The target was the surface antigen domain-containing protein from Roseateles.

Target sequence: MTLGPPAQAAGWIAALKNTPAESFDDEDLQMFLAAGVKALNAEGTPEVVNWSNPATGAAGRFKELRRTETKDGRTCKRLQIWVSMKKWGEKSSVWMACKSEQGRWGLAAAK

Starting binder sequence: SSDDAMQILFKILIAFIFFESSGNATEADLREFEAVLAERLSADDTEEARRLLRRVYRIVLERQRERERERE

Backbone model:
């Protein structure tokens, strides 16, 4: 019988709802994540990736501020991330991500 | 405070973005994000963030397994 909630889908949503992320509903979270992945994976001209959810009024933006390359050939991106949320208003922060030798993005210390 | 809670939220959501973008998240990736959180949060906030990050990591792994099964 597979009529109960699938553990995988229910698990990740429930985990986020029981956390400081409770300001996002599930649709907001999905839009935020999709935009972030798109901004990280952009290879050409730096992109501004916007998202919005008319049902909740939540919105956000990922803006690539700078793209650099380390001495050992790793690409790093400096991203500004804006989120406007119903309960917490508009917030933004700047983050740095670098691509490892294995080709995976990791978070670097922001300054 | 609300600013501290927001910062924890951003860090966890950003870590989740990185796990999703990797396609092959590993425990080494999890440990790296835990270390970044420890640099930016108080000890109490870091422990709460670690619990949340581990939940998100399990969810990402489940999604990766689902995608692999669909391709088989």
């Amino acid at each position: 019988m597979t009529l109960g909630p699938p553990a995988q889908a229910a698990g990740w949503i429930a985990a986020l709802k029981n956390t400081p992320a409770e300001s996002f509903d599930d649709e907001d979270l999905q839009m935020f994540l999709a935009a972030g992945v798109k901004a990280l994976n952009a290879e050409g001209t730096p992109e501004v990736v916007n998202w919005s959810n008319p049902a909740t009024g939540a919105a956000g933006r990922f803006k690539e501020l700078r793209r650099t390359e380390t001495k050992d050939g790793r690409t790093c991106k400096r991203l500004q991330i804006w989120v406007s949320m119903k309960k917490w208003g508009e917030k933004s922060s700047v983050w740095m991500a670098c691509k490892s030798e294995q080709g995976r993005w990791g978070l670097a210390a922001a300054k | 405070s609300s600013d501290d809670a927001m910062q924890i939220l951003f860090k966890i959501l950003i870590a989740f973005i990185f796990f999703e973008s990797s396609g092959n998240a590993t425990e080494a990736d999890l440990r790296e994000f835990e270390a970044v959180l420890a640099e930016r949060l108080s000890a109490d906030d870091t422990e709460e963030a670690r619990r949340l990050l581990r939940r998100v990591y399990r969810i990402v792994l489940e999604r990766q397994r689902e995608r692999e099964r669909e391709r088989e």

Every structure and every effect on binding described here was predicted by computer, not measured.

## Mutant 1: Ile59 to Leu

Changing Ile59 to Leu in the binder's third helix was predicted to be neutral. The starting design could not be placed reliably on the target, whereas the mutant set Leu59 against target Leu29. Exchanging these similar hydrophobic side chains brought no clear gain, so the starting design remained the current lead.

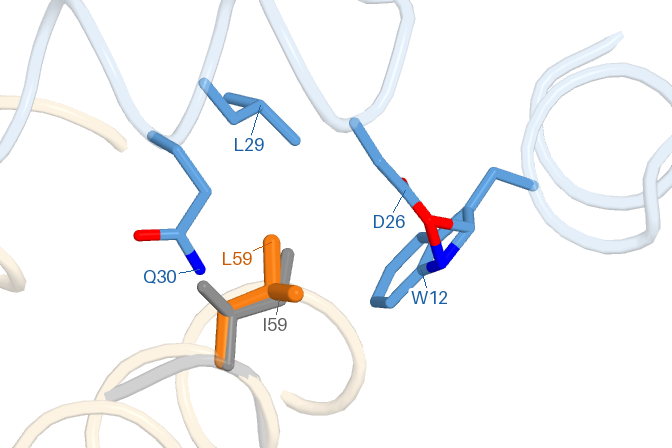
Ile59 to Leu, with the old side chain gray, the new one orange, and target Trp12, Asp26, Leu29 and Gln30 blue. Throughout, dashed lines are the polar contacts of just the one model drawn; the discussion ignores those that don't recur across predictions.

## Mutant 2: Asp3 to Leu and Glu48 to Asp

Together, Asp3 to Leu and Glu48 to Asp were predicted to be deleterious. One removed a charge from helix 1, and the other shortened an acidic side chain in helix 3. No dependable binding geometry emerged, and their effects could not be separated.

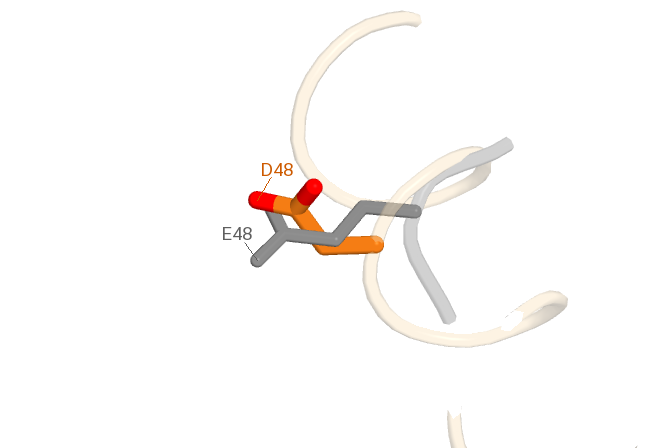
Glu48 to Asp, with no target residue close enough to show.

## Mutant 3: Ser21 to Met and Ile59 to His

The mutant combining Ser21 to Met with Ile59 to His was expected to be a weaker binder. Helix 1 gained a flexible hydrophobic group while helix 3 became more polar, but the binder's position stayed too uncertain to explain the loss.

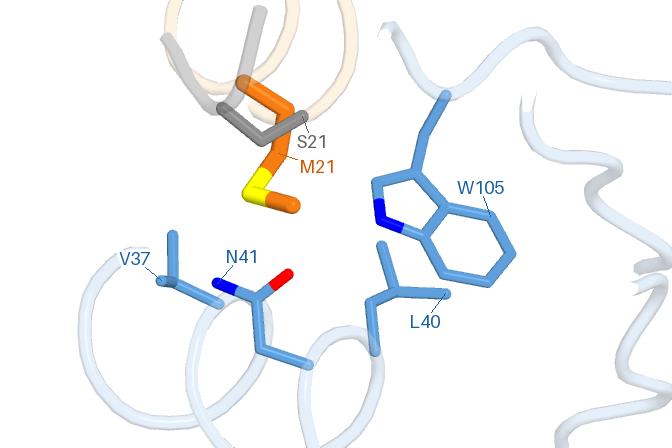
Ser21 to Met, with target Val37, Leu40, Asn41 and Trp105.

## Mutant 4: Ser21 to Trp

Ser21 to Trp, made alone, was predicted to destabilize the complex. Both mutants with a larger residue here had now fared poorly. Space may have been limited, although no reliable contacts confirmed this.

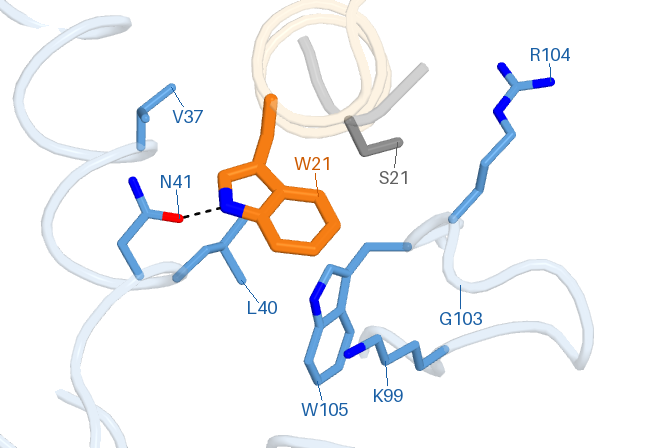
Ser21 to Trp, with target residues including Leu40, Asn41, Arg104 and Trp105.

## Mutant 5: Phe16 to Val and Asp29 to Lys

Pairing Phe16 to Val with Asp29 to Lys was predicted to be damaging. The binder lost an aromatic ring in helix 1 and reversed a charge in helix 2. It still had no defined interface, and either mutation could have been responsible.

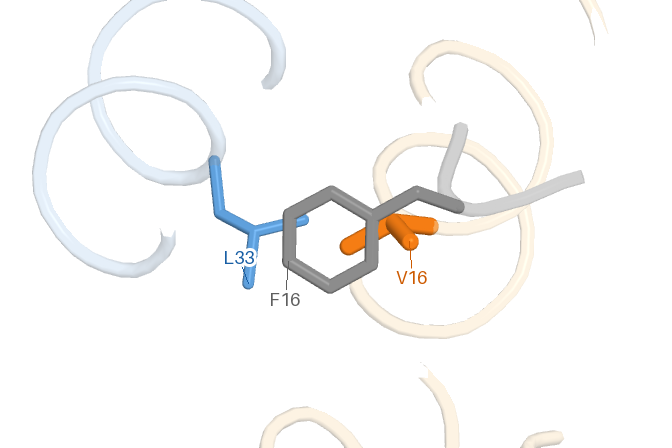
Phe16 to Val beside target Leu33.

## Mutant 6: Leu52 to Glu

Leu52 to Glu in helix 3 was expected to give a weaker binder. A carboxylate is costly to bury in place of leucine, a possible explanation that the unresolved complex could not confirm.

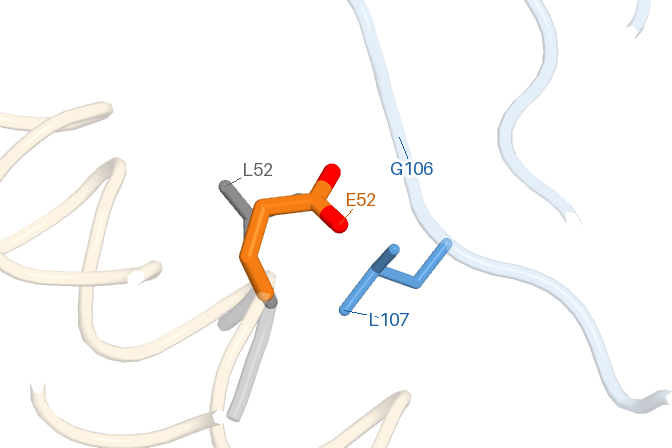
Leu52 to Glu, with target Gly106 and Leu107.

## Mutant 7: Glu62 to Leu

Further along helix 3, Glu62 to Leu was predicted to be deleterious. Trading an acid for a hydrocarbon left the binder's placement unsettled, with no contacts to account for the result.

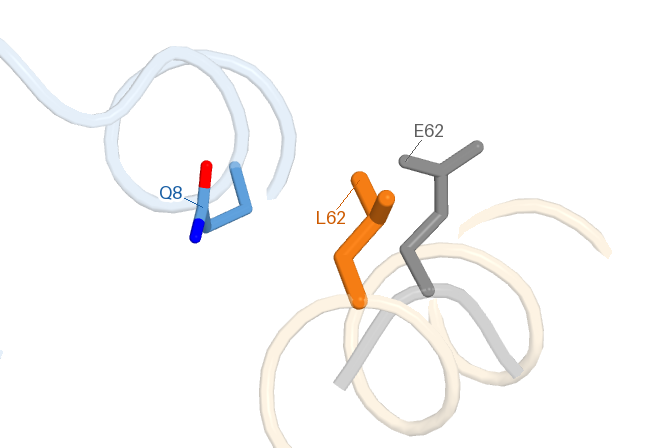
Glu62 to Leu, with target Gln8.

## Mutant 8: Arg55 to Leu

Arg55 to Leu was predicted to destabilize the complex. Helix 3 lost a positive charge and several hydrogen-bond donors, though no target partner could be assigned to either residue.

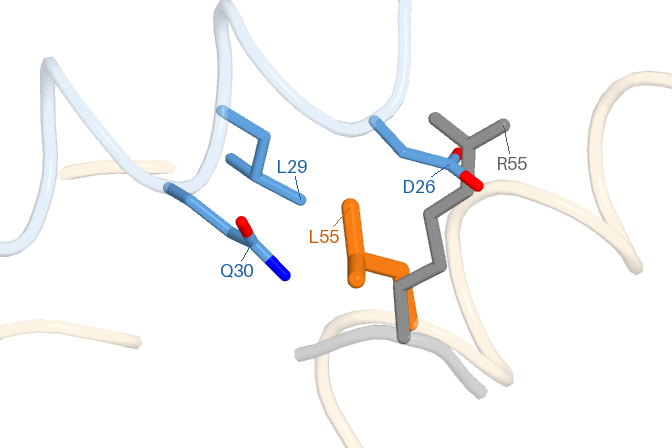
Arg55 to Leu, with target Asp26, Leu29 and Gln30.

## Mutant 9: Ala5 to Val

With Ala5 to Val, early in helix 1, the design was expected to bind more weakly. The interface remained undefined, but valine's branched side chain suits helices less well than alanine's, which may have contributed.

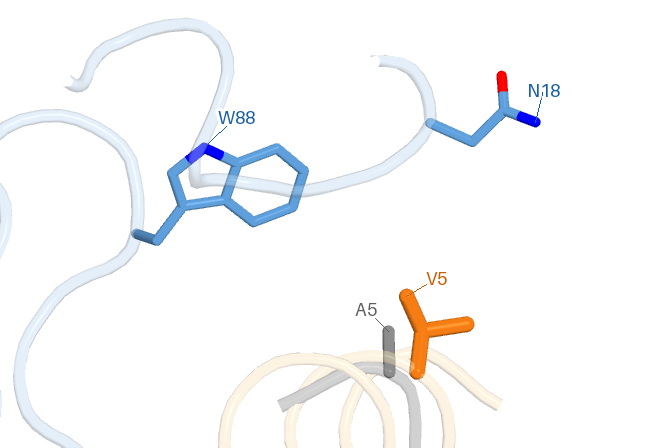
Ala5 to Val, with target Asn18 and Trp88.

## Mutant 10: Arg40 to Phe

In helix 2, Arg40 to Phe was predicted to be damaging. An aromatic ring replaced a flexible, charged side chain without establishing any trustworthy contact with the target.

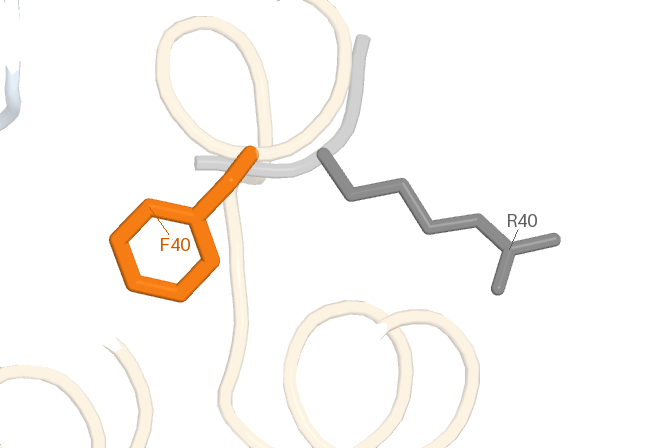
Arg40 to Phe, with no target residue near enough to draw.

## Mutant 11: Leu13 to Asp and Phe16 to Tyr

The combination of Leu13 to Asp and Phe16 to Tyr was predicted to be deleterious. Both added polarity to a hydrophobic stretch of helix 1, perhaps spoiling a packing surface. Neither design docked convincingly enough to test that idea.

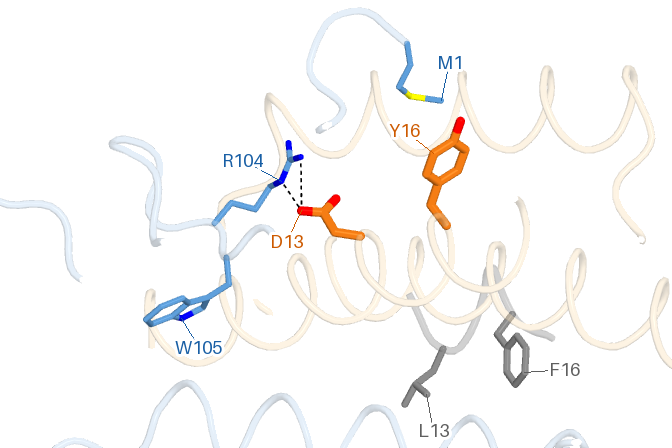
Leu13 to Asp and Phe16 to Tyr, with target Met1, Arg104 and Trp105.

## Mutant 12: Arg55 to Ser

Arg55 to Ser was expected to weaken binding relative to the starting design, still the current lead. Contacts again could not be assigned. Since polar and hydrophobic replacements had both lost ground, arginine's length or charge probably mattered.

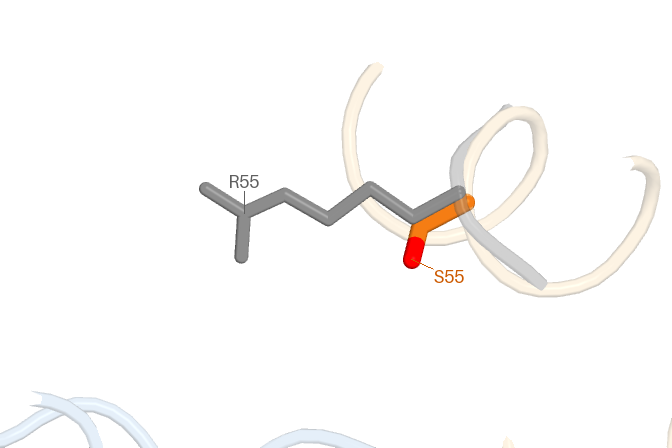
Arg55 to Ser, with no target residue in drawing range.

## Mutant 13: Phe18 to Leu

Phe18 to Leu in helix 1 was predicted to be beneficial, and this mutant became the current lead. The previously unplaced binder now adopted a defined position, with Leu18 nestled against target Trp95, Trp105, Gly106 and Leu107. Leucine kept the site hydrophobic and probably fitted between the target's tryptophans more easily than the larger, rigid phenyl ring.

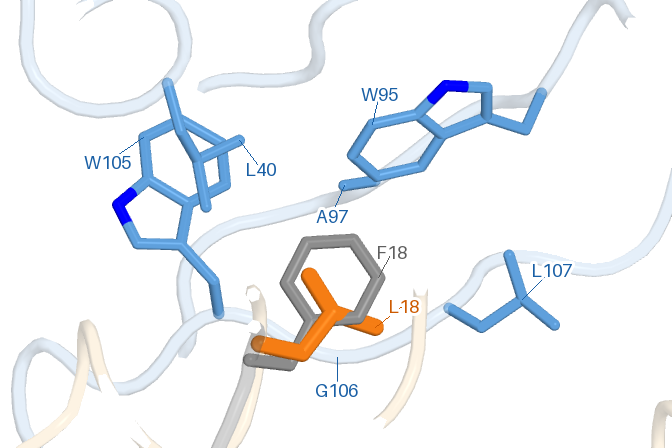
Phe18 to Leu, with target Leu40, Trp95, Ala97, Trp105, Gly106 and Leu107.

## Mutant 14: Arg63 to Pro

Arg63 to Pro was predicted to destabilize the complex severely. Arg63 had only grazed target Leu33, yet the mutant lost its defined binding mode altogether. Proline lacks the backbone hydrogen that a helix needs for hydrogen bonding, so distortion of helix 3 was a likelier cause than the lost contact.

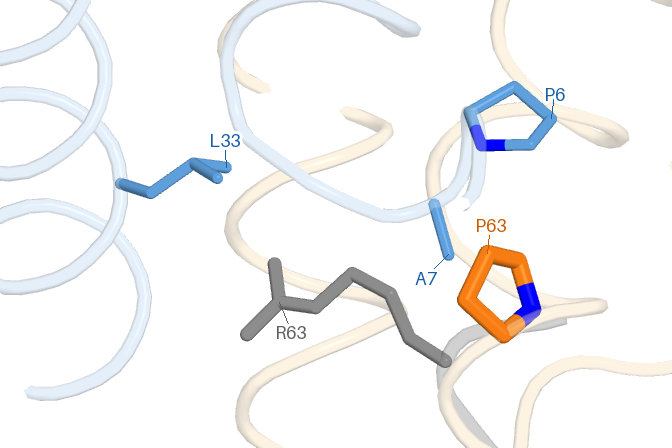
Arg63 to Pro overlaid on the earlier complex, with target Pro6, Ala7 and Leu33.

## Mutant 15: Glu39 to Arg and Glu62 to Arg

The mutant carrying Glu39 to Arg and Glu62 to Arg was expected to be a much stronger binder, and both mutations joined Leu18 in the current lead. In helix 2, Glu39 had brushed target Ala109, while Arg39 had no persistent partner. In helix 3, Glu62 had made no lasting contact, while Arg62 hydrogen-bonded to target Gln30, whose amide oxygen suits a long donor.

The binder also shifted. Its Phe10 now met target Phe32, and its Leu13 met target Leu29 and Leu33. Meanwhile, binder Leu9 left target Pro20 and Ala21, and binder Phe16 left target Leu33. The new bond and the repacking may both have helped, but neither mutation could be credited alone.

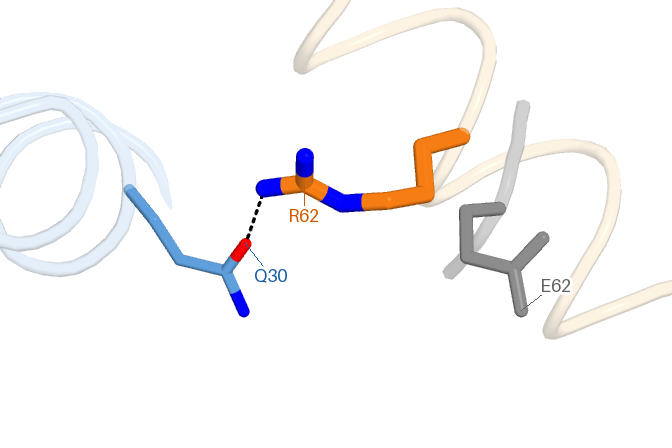
Glu62 to Arg, with target Gln30.

## Mutant 16: Ser22 to Gly

At the end of helix 1, Ser22 to Gly was predicted to be highly deleterious. Ser22 had rested against target Arg104 and hydrogen-bonded to the backbone of target Trp105, whereas the mutant could not be placed with confidence. Glycine probably removed a polar anchor and may also have loosened the helix.

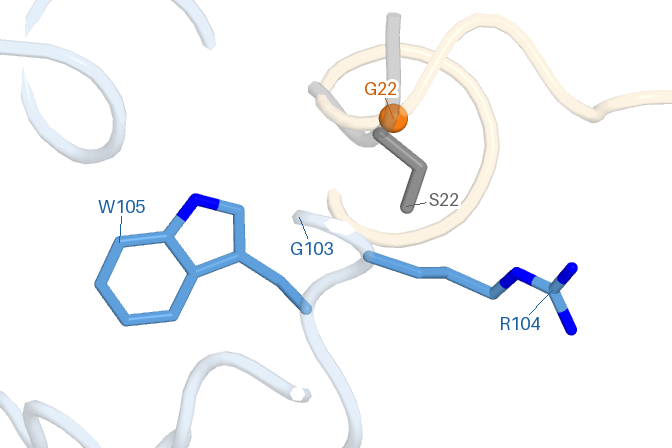
Ser22 to Gly, with target Gly103, Arg104 and Trp105.

## Mutant 17: Arg40 to Met

Arg40 to Met was expected to give a far weaker binder. Arg40 had no consistent target contact, so the interface did not explain why the binding geometry became uncertain. With phenylalanine also unfavorable here, the charge may have supported the binder's own fold.

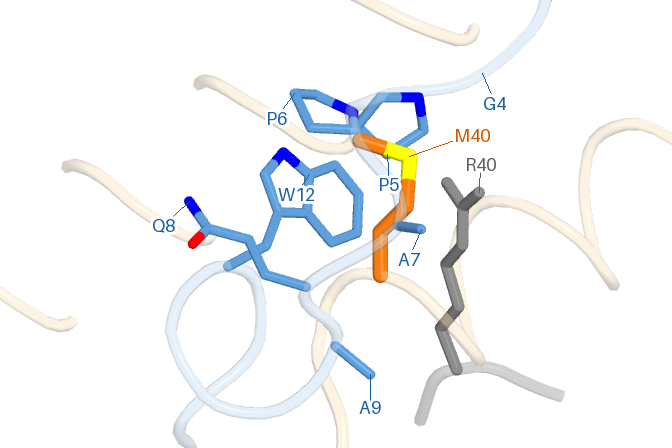
Arg40 to Met overlaid on the earlier complex, with target Gly4 through Ala9 and Trp12.

## Mutant 18: Ala15 to Glu

Ala15 to Glu in helix 1 was predicted to be advantageous and was carried into the current lead. Alanine had made no stable contact, and glutamate only skimmed target Leu107. The binder moved, separating its Met6 from target Lys91 and its Phe10 from target Ser93. A charge can stay hydrated at an interface's rim, but these contacts offered no clear reason for the gain.

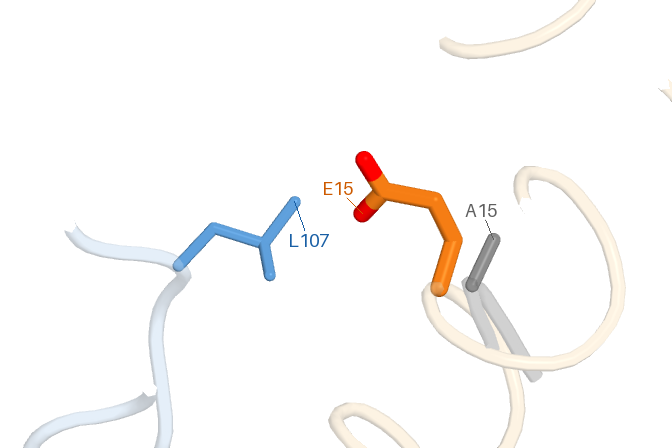
Ala15 to Glu beside target Leu107.

## Mutant 19: Glu48 to Arg

Glu48 to Arg in helix 3 was predicted to be very damaging. Glu48 had lain against target Thr19, whereas Arg48 formed a salt bridge with target Glu22 and a hydrogen bond to the backbone of target Lys17.

The binder shifted, regaining the two contacts lost in the previous mutant and bringing its Ile12 onto target Trp12. However, binder Met6, Phe10 and Leu13 parted from target Phe24, Phe32 and Leu33, respectively. The new polar bonds apparently came at the cost of more valuable hydrophobic packing.

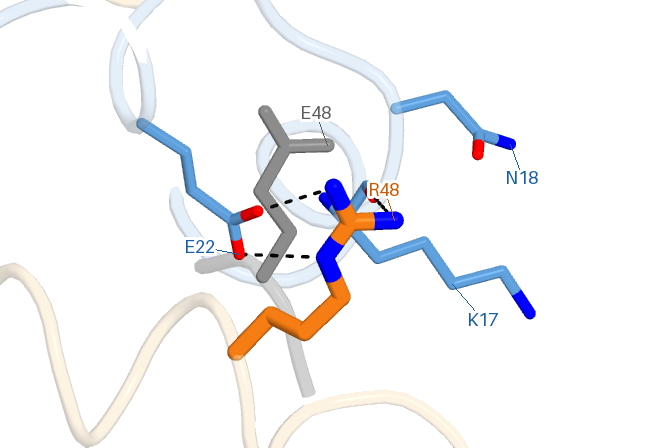
Glu48 to Arg, with target Lys17, Asn18 and Glu22.

## The resulting design

The best design was mutant 18, which combined Ala15 to Glu, Phe18 to Leu, Glu39 to Arg and Glu62 to Arg. It had a confidently modelled interface and was expected to bind far more strongly than the starting design.

Final binder sequence: SSDDAMQILFKILIEFILFESSGNATEADLREFEAVLARRLSADDTEEARRLLRRVYRIVLRRQRERERERE

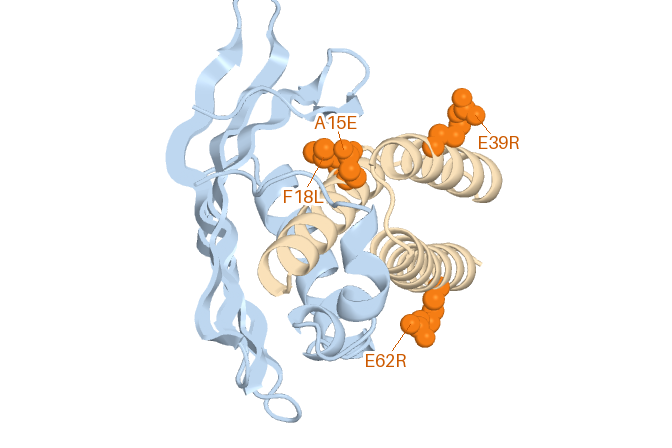
The final complex, with the target pale blue, the binder pale orange and the mutated side chains as orange spheres.

The predictions favored a hydrophobic face on binder helix 1. Its Met6 and Leu9 covered target Ala21 and Phe24, its Phe10, Leu13 and Ile17 gathered around target Phe32, and its Ile14 and Leu18 reached target Trp95. Leucine was preferred to phenylalanine at position 18. Small polar residues suited the helix's end, where binder Ser21 and Ser22 both met target Trp105.

Helix 3 combined packing with long, positively charged side chains. Binder Leu52, Ile59 and Val60 touched target Ala21, Leu29 and Leu33, respectively, while binder Arg51 and Arg55 formed salt bridges with target Glu22 and Asp26. Arginines at binder positions 39 and 62 were favored as a pair, although in the final complex the hydrogen bond to target Gln30 came from binder Arg63.

In the binder, the predictions argued against glycine at 22, proline at 63 and hydrophobic replacements for Arg40. With less structural evidence, they also disfavored bulk at 21, an acid at 52 and the loss of Arg55. They favored keeping the hydrophobic face seated on target Phe24, Phe32 and Leu33 over gaining a salt bridge through arginine at binder position 48.